Design review of a nanobody against an Actinokineospora HEAT repeat protein

The site on this HEAT repeat domain-containing protein from Actinokineospora posed a problem of mixed chemistry. Its helices and loops placed nonpolar side chains among charged residues and exposed backbone, so a binder had to cover greasy surface without stranding polar groups away from water.

Target sequence: MDDKSRAELLGIVRRGEVVSATDALLCIVLNEPDNRWVEQVVLECLEAGKTEAVRQLAVTCVGHIVRLHGELVDSRLRRKLDEYAKDPTYAGLVEAARDDIEVYERRGPF

Starting nanobody sequence: QVQLVESGGRLVQTGGSLRLSCAASGDTSLVVTIGWFRQAPGKEREFVAAIIAIAGKTYYADSVAGRFTISRDNAKNTVALQMNSLKPEDTAIYYCAAATLFSGPREYSYWGQGTQVTVSS

Modelled complex:
Amino acid sequence: MDDKSRAELLGIVRRGEVVSATDALLCIVLNEPDNRWVEQVVLECLEAGKTEAVRQLAVTCVGHIVRLHGELVDSRLRRKLDEYAKDPTYAGLVEAARDDIEVYERRGPF
Amino acid sequence: QVQLVESGGRLVQTGGSLRLSCAASGDTSLVVTIGWFRQAPGKEREFVAAIIAIAGKTYYADSVAGRFTISRDNAKNTVALQMNSLKPEDTAIYYCAAATLFSGPREYSYWGQGTQVTVSS
Repeated sequence: MDDKSRAELLGIVRRGEVVSATDALLCIVLNEPDNRWVEQVVLECLEAGKTEAVRQLAVTCVGHIVRLHGELVDSRLRRKLDEYAKDPTYAGLVEAARDDIEVYERRGPF
Repeated sequence: QVQLVESGGRLVQTGGSLRLSCAASGDTSLVVTIGWFRQAPGKEREFVAAIIAIAGKTYYADSVAGRFTISRDNAKNTVALQMNSLKPEDTAIYYCAAATLFSGPREYSYWGQGTQVTVSS
């Protein structure tokens, strides 16, 4: 994506209106090839996301990143998954993301 | 829906080489992984190789590592399997498969018809 599109989508994510913010976050994750920047956006949502829906999608997007890129670069994402695992609201989503990490980063998608 | 069509399977001699191709069409935007599997008569289908569509990261079964190479061709919807140093135990029907973002972690949701590879002594 170009710099203007990145800034527009990130602004939508930060405003935190549920439908537009979740659509924008998913758009960033699916379409941006720079996985380091994508990880920073997802990390920001895990740290400061305004709604449960945005935070839930952010947890799921950790799994999407590893499916799309074969790795997680920023160790803070793994730490955040561990923190979120303690909350029953997110525990199932964390387990799914951890399965994706095991499969795509370590063992292979087979 | 995603359609996969394999091509390139044929008879080759031990030590020979062969290139298989997989053409994907349909709703390919959600495809995250394309893989090759194979099935010999009387055996279970087994994993051969996979490639992540965006990142290009590759995975290989131990039995083919160093001999087979998976790659994307110039058309983004085409994946190739280059098979070198072929052995009789590589004889099988080779299937192309696609996993989407919504597939399970080890699930491939779409499968081709298969292409026969036969390696003779």

All structures and binding effects here were computed, and confirming them would take experiments. Residues are numbered sequentially along each chain, not by an antibody scheme. Each candidate made one swap in the template, meaning the best design up to that point.

1. I52E replaced the binder's CDR2 Ile52, which lay against target Leu68. The predicted verdict was a severely impaired binder, and the template stayed unchanged. No reliable bound structure emerged to show new contacts. A likely cause was the cost of taking a carboxylate out of water and setting it against a leucine.

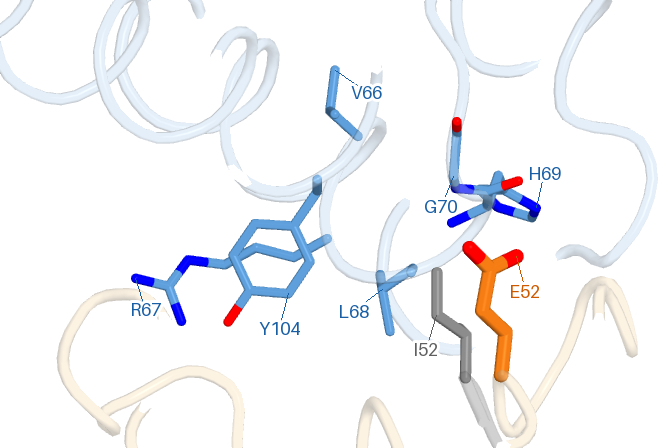
I52E near target Arg67, Leu68 and Tyr104, with the old side chain gray, the new one orange and target residues blue. Here and below, any dashes link polar atoms that lie close in one sampled model; the text counts only contacts that most of the models share.

2. Y59N changed CDR2 Tyr59, which hydrogen-bonded to the target's Tyr104 backbone and rested on Tyr104, Gly108 and Pro109. The swap came out as a large predicted loss and was dropped. The complex could not be modelled with confidence, but asparagine was probably too short to supply both the ring's packing and the hydroxyl's reach.

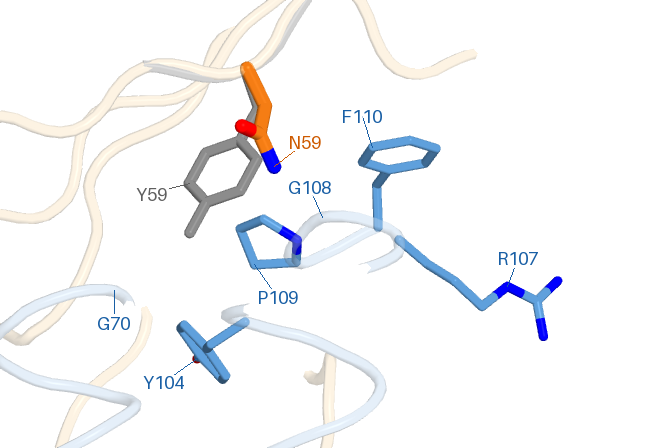
Y59N laid onto the template's pose, near target Tyr104, Gly108 and Pro109.

3. A55S added a hydroxyl to CDR2 Ala55, which touched target His69 and bonded backbone to backbone with target Leu68. This candidate was predicted to bind far more loosely and was set aside. Its placement was uncertain, though such a close backbone approach may have left no room to fit or solvate a hydroxyl.

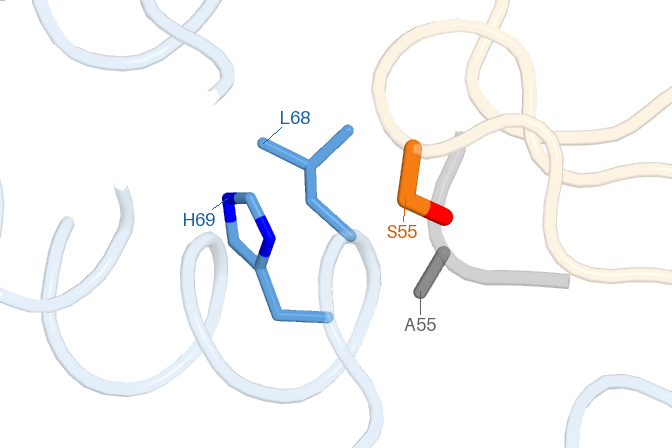
A55S beside target Leu68 and His69.

4. A99I enlarged CDR3 Ala99, which had no steady contact with the target. Swapping in isoleucine left a stronger predicted binder, which became the template. Ile99 only grazed target Arg67, Tyr104 and Pro109. Elsewhere, binder Thr33 and the Pro105 backbone gained hydrogen bonds to target Tyr104, binder Arg106 met target Pro109, and binder Lys57 lost its bond to the target's Glu105 backbone. The added bulk may have helped indirectly by settling the loop.

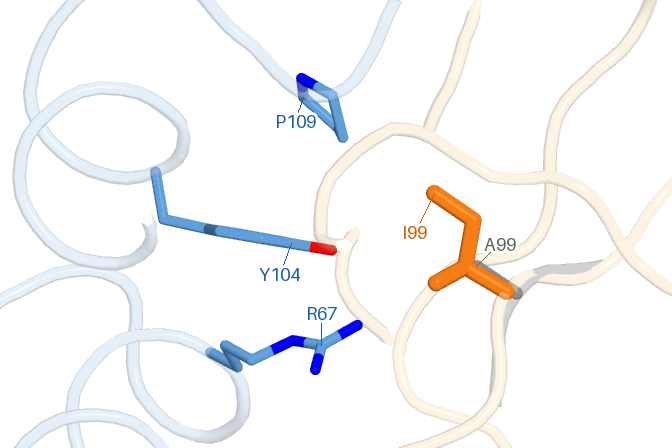
A99I with target Arg67, Tyr104 and Pro109.

5. P105D replaced CDR3 Pro105, which sat against target Val103 and Tyr104 and bonded to the latter through its backbone. Computed binding was greatly diminished, so proline stayed. No dependable pose was found. Aspartate presumably gave up nonpolar packing and loop rigidity while bringing negative charge near target Asp99 and Asp100.

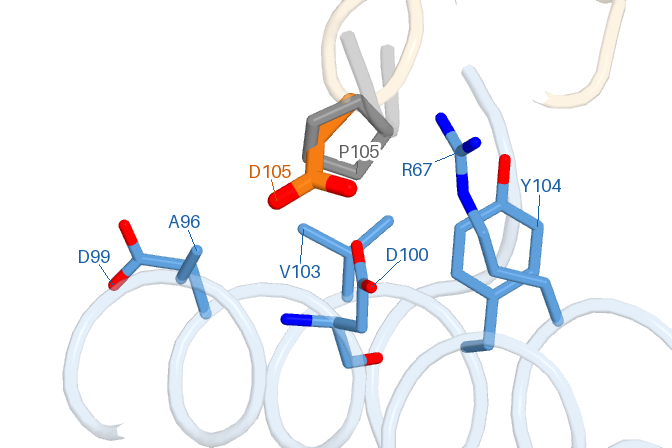
P105D with target Asp99, Asp100, Val103 and Tyr104.

6. G104I put a branched side chain on CDR3 Gly104, whose backbone hydrogen-bonded to target Arg67. In the model it looked like a far worse binder than the template and was discarded. The bound arrangement was unresolved, but the loop may have needed glycine's small size or the backbone angles it allows.

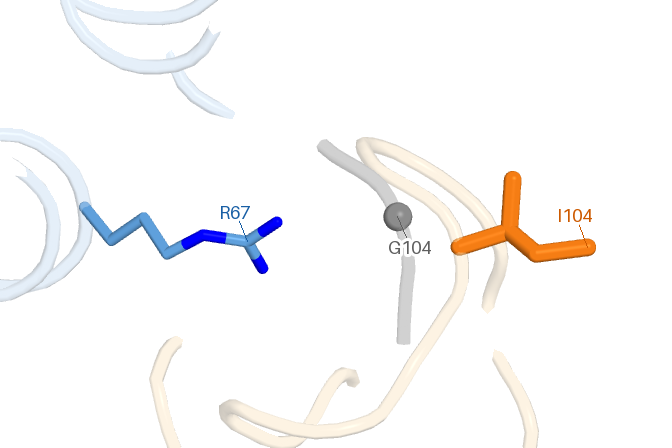
G104I beside target Arg67.

7. L101Q changed CDR3 Leu101, which contacted target Leu30 and His64 and made a backbone hydrogen bond to target Arg67. The predicted verdict was an impaired binder, and leucine stayed. Gln101 only brushed target Leu30, His64, Arg67 and Leu68, and binder Thr33 lost its bond to target Tyr104. A polar amide probably settled less readily on this partly nonpolar patch.

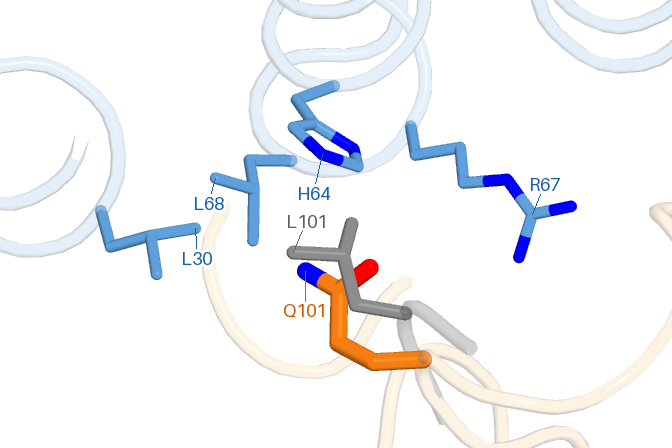
L101Q among target Leu30, His64, Arg67 and Leu68.

8. L101F put an aromatic ring in place of the same leucine, next to target Leu30, His64 and Arg67. It registered as a predicted loss and was not kept. Phe101 reached target Leu26, Leu30, Leu57, Thr60 and His64, and its backbone bond moved from Arg67 to His64. Binder Ile54 and Tyr59 gained packing, but binder Thr33 and Ile52 lost contacts with target Tyr104, as binder Ala55 did with target His69. Fitting the ring apparently shifted the wider interface at a net cost.

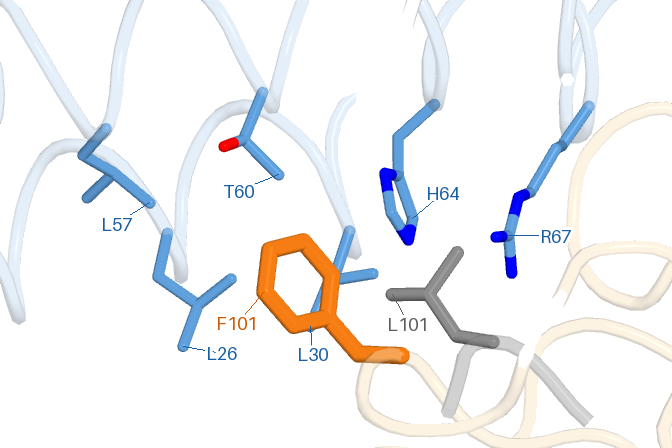
L101F among target Leu26, Leu30, Leu57, Thr60, His64 and Arg67.

9. S103E introduced a charge at CDR3 Ser103, whose backbone bonded to target Arg67. The candidate was predicted to bind about as well as the template, which was retained. The backbone bond persisted, binder Tyr59 gained packing against target Tyr104, and binder Leu101 lost target Leu30. No salt bridge to the arginine appeared, suggesting that this position worked mainly through its backbone.

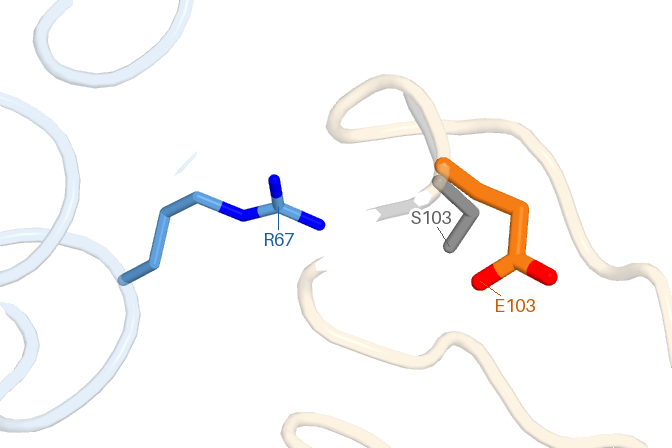
S103E beside target Arg67.

10. I54F replaced CDR2 Ile54, which leaned on target Leu68. Swapping in phenylalanine gave a stronger predicted binder, and it joined A99I in the template. Phe54 kept target Leu68 and extended to Glu32, Pro33 and His69, while binder Pro105 gained contact with target Arg67. The broad ring probably helped by bridging the target's helix and a neighbouring loop.

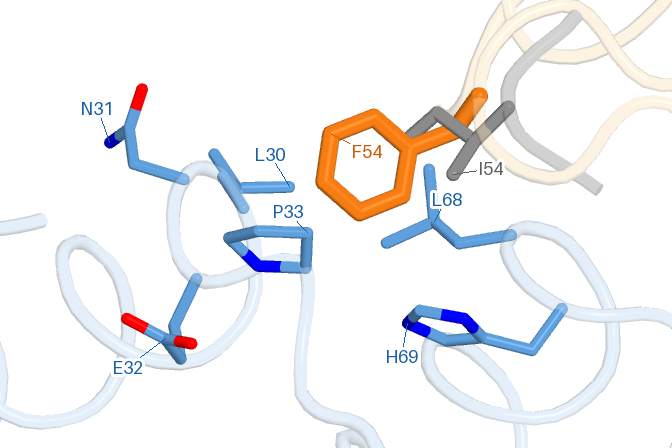
I54F with target Glu32, Pro33, Leu68 and His69.

11. L101Y altered binder Leu101, which in this template touched target His64 and held its backbone bond to target Arg67. The variant looked like a worse binder in the prediction and was dropped. Tyr101 lay against target Leu30 and Leu68 instead, without that bond, and binder Val32 picked up target Arg67. As with phenylalanine, the ring seemed unable to sit where leucine had.

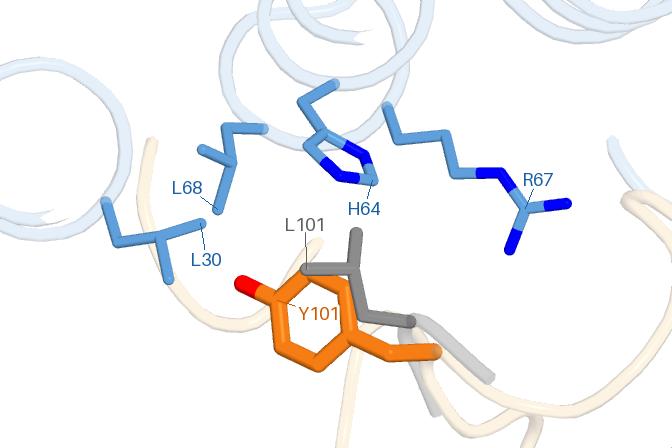
L101Y among target Leu30, His64, Arg67 and Leu68.

12. A53L enlarged CDR2 Ala53, which made no lasting contact with the target. Computed binding was enhanced, and the swap was carried forward with A99I and I54F. Leu53 made no lasting contact either, so the contacts did not explain the gain. Support for the shape of CDR2 was one possibility.

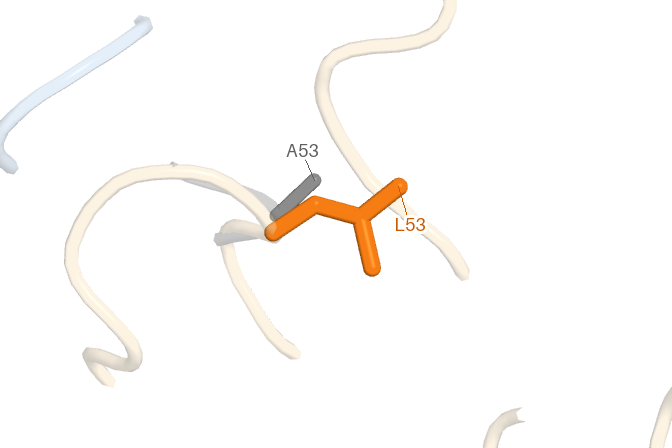
A53L, with no target residue close enough to be drawn.

13. K57T shortened CDR2 Lys57, which lay against target Gly70 and hydrogen-bonded to the backbones of target Gly70 and Tyr104. The predicted verdict was a severely impaired binder, so lysine stayed. Thr57 bonded to the target's His69 backbone instead, and binder Pro105 lost contact with target Arg67. Threonine likely lacked the reach to tie the two target segments together.

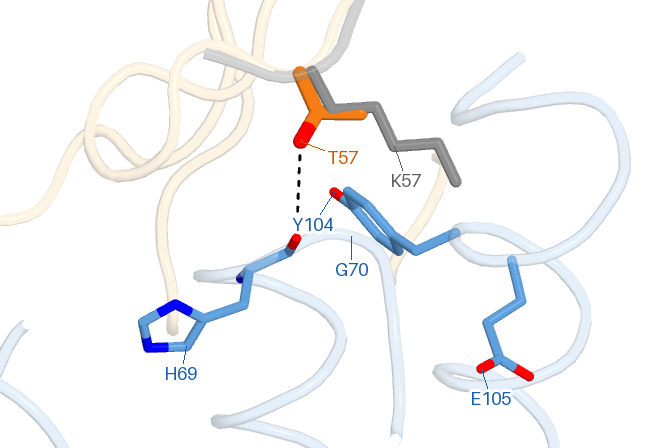
K57T with target His69, Gly70, Tyr104 and Glu105.

14. L101I moved the branch point of binder Leu101, then in contact with target His64 and Arg67 and backbone-bonded to the latter. The result was a predicted loss, and the template stood. Ile101 kept His64 and the bond, and binder Gly104 gained a backbone bond to target Arg67, but neither Ile101 nor binder Pro105 packed against that arginine. Shape therefore seemed to matter even at equal size and similar hydrophobicity.

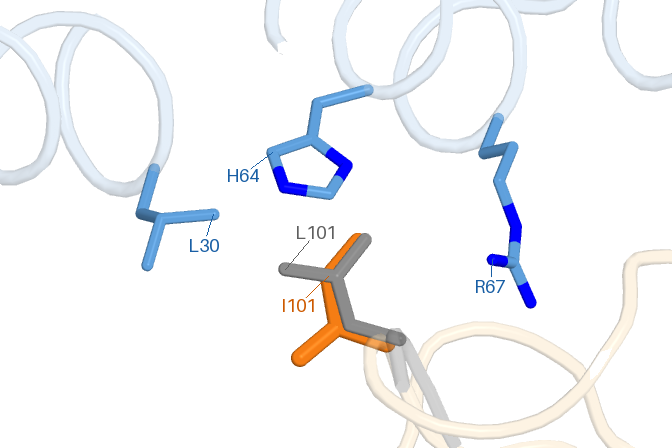
L101I with target Leu30, His64 and Arg67.

15. I34T placed a smaller, more polar residue at CDR1 Ile34, which had no regular target contact. The modelled variant looked neither better nor worse than the template and was not adopted. Thr34 also stayed off the target, which may explain the tolerance. A backbone bond gained from binder Gly104 to target Arg67 brought no evident benefit.

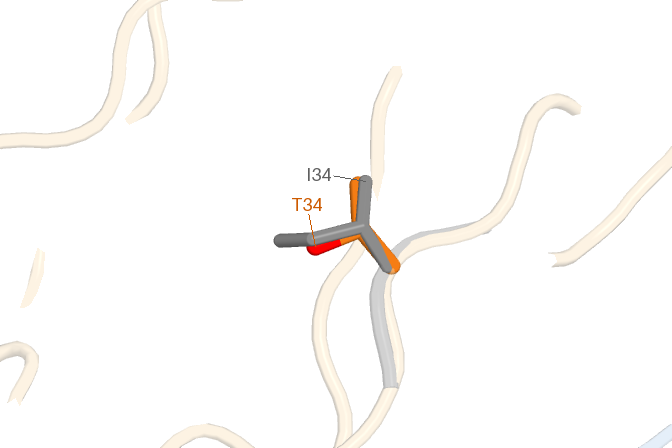
I34T, with no target residue near enough to be shown.

16. L101S trimmed binder Leu101, with its packing against target His64 and Arg67 and its backbone bond to Arg67, to a small polar residue. The swap left a far weaker predicted binder and was rejected. Ser101 scarcely reached target Arg67, and although binder Val32 gained contact with that arginine, binder Thr100 lost its backbone bond to it. Leucine's bulk had probably helped hold the adjoining backbone in bonding position.

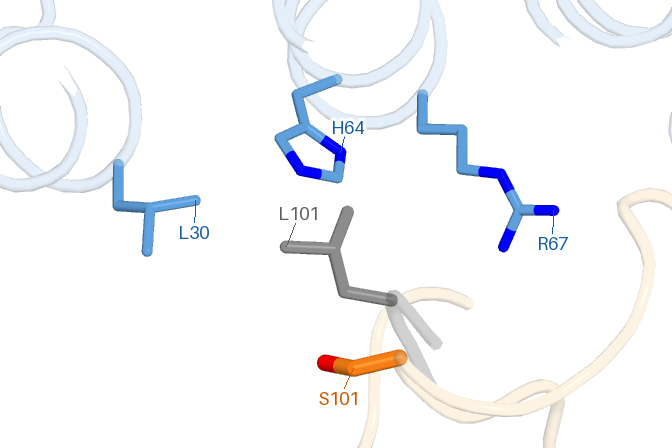
L101S with target Leu30, His64 and Arg67.

The best design overall was A53L+I54F+A99I, which had a confidently modelled interface and was predicted to bind far better than the starting nanobody.

Final sequence: QVQLVESGGRLVQTGGSLRLSCAASGDTSLVVTIGWFRQAPGKEREFVAAIILFAGKTYYADSVAGRFTISRDNAKNTVALQMNSLKPEDTAIYYCAAITLFSGPREYSYWGQGTQVTVSS

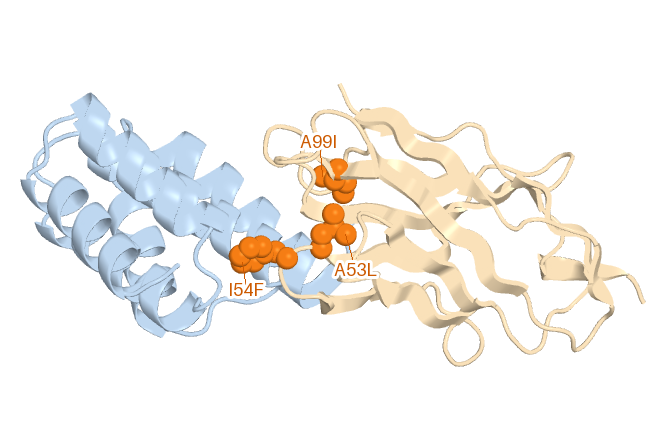
The final complex, with the target pale blue, the binder pale orange and the side chains of A53L+I54F+A99I as orange spheres.

In CDR2, the predictions favored nonpolar cover for target Leu68, supplied by binder Ile52 and an aromatic Phe54 that also reached the target loop at Glu32 and Pro33. They favored a small Ala55 where the two backbones met, and the long side chains of binder Lys57 and Tyr59 for bonding to target backbone. In CDR3, they favored backbone hydrogen bonds around target Arg67, with leucine at binder position 101, glycine at 104 and proline at 105. Larger aliphatic residues helped at binder positions 53 and 99 despite little or no direct contact. Binder Thr33, Phe47, Arg106 and Tyr108 together covered target Pro109 and Phe110, though their preferences went untested.

The predictions argued against charge at binder positions 52 and 105, shorter side chains at 57 and 59, a hydroxyl at 55, bulk at 104, and polar, aromatic or beta-branched replacements at 101.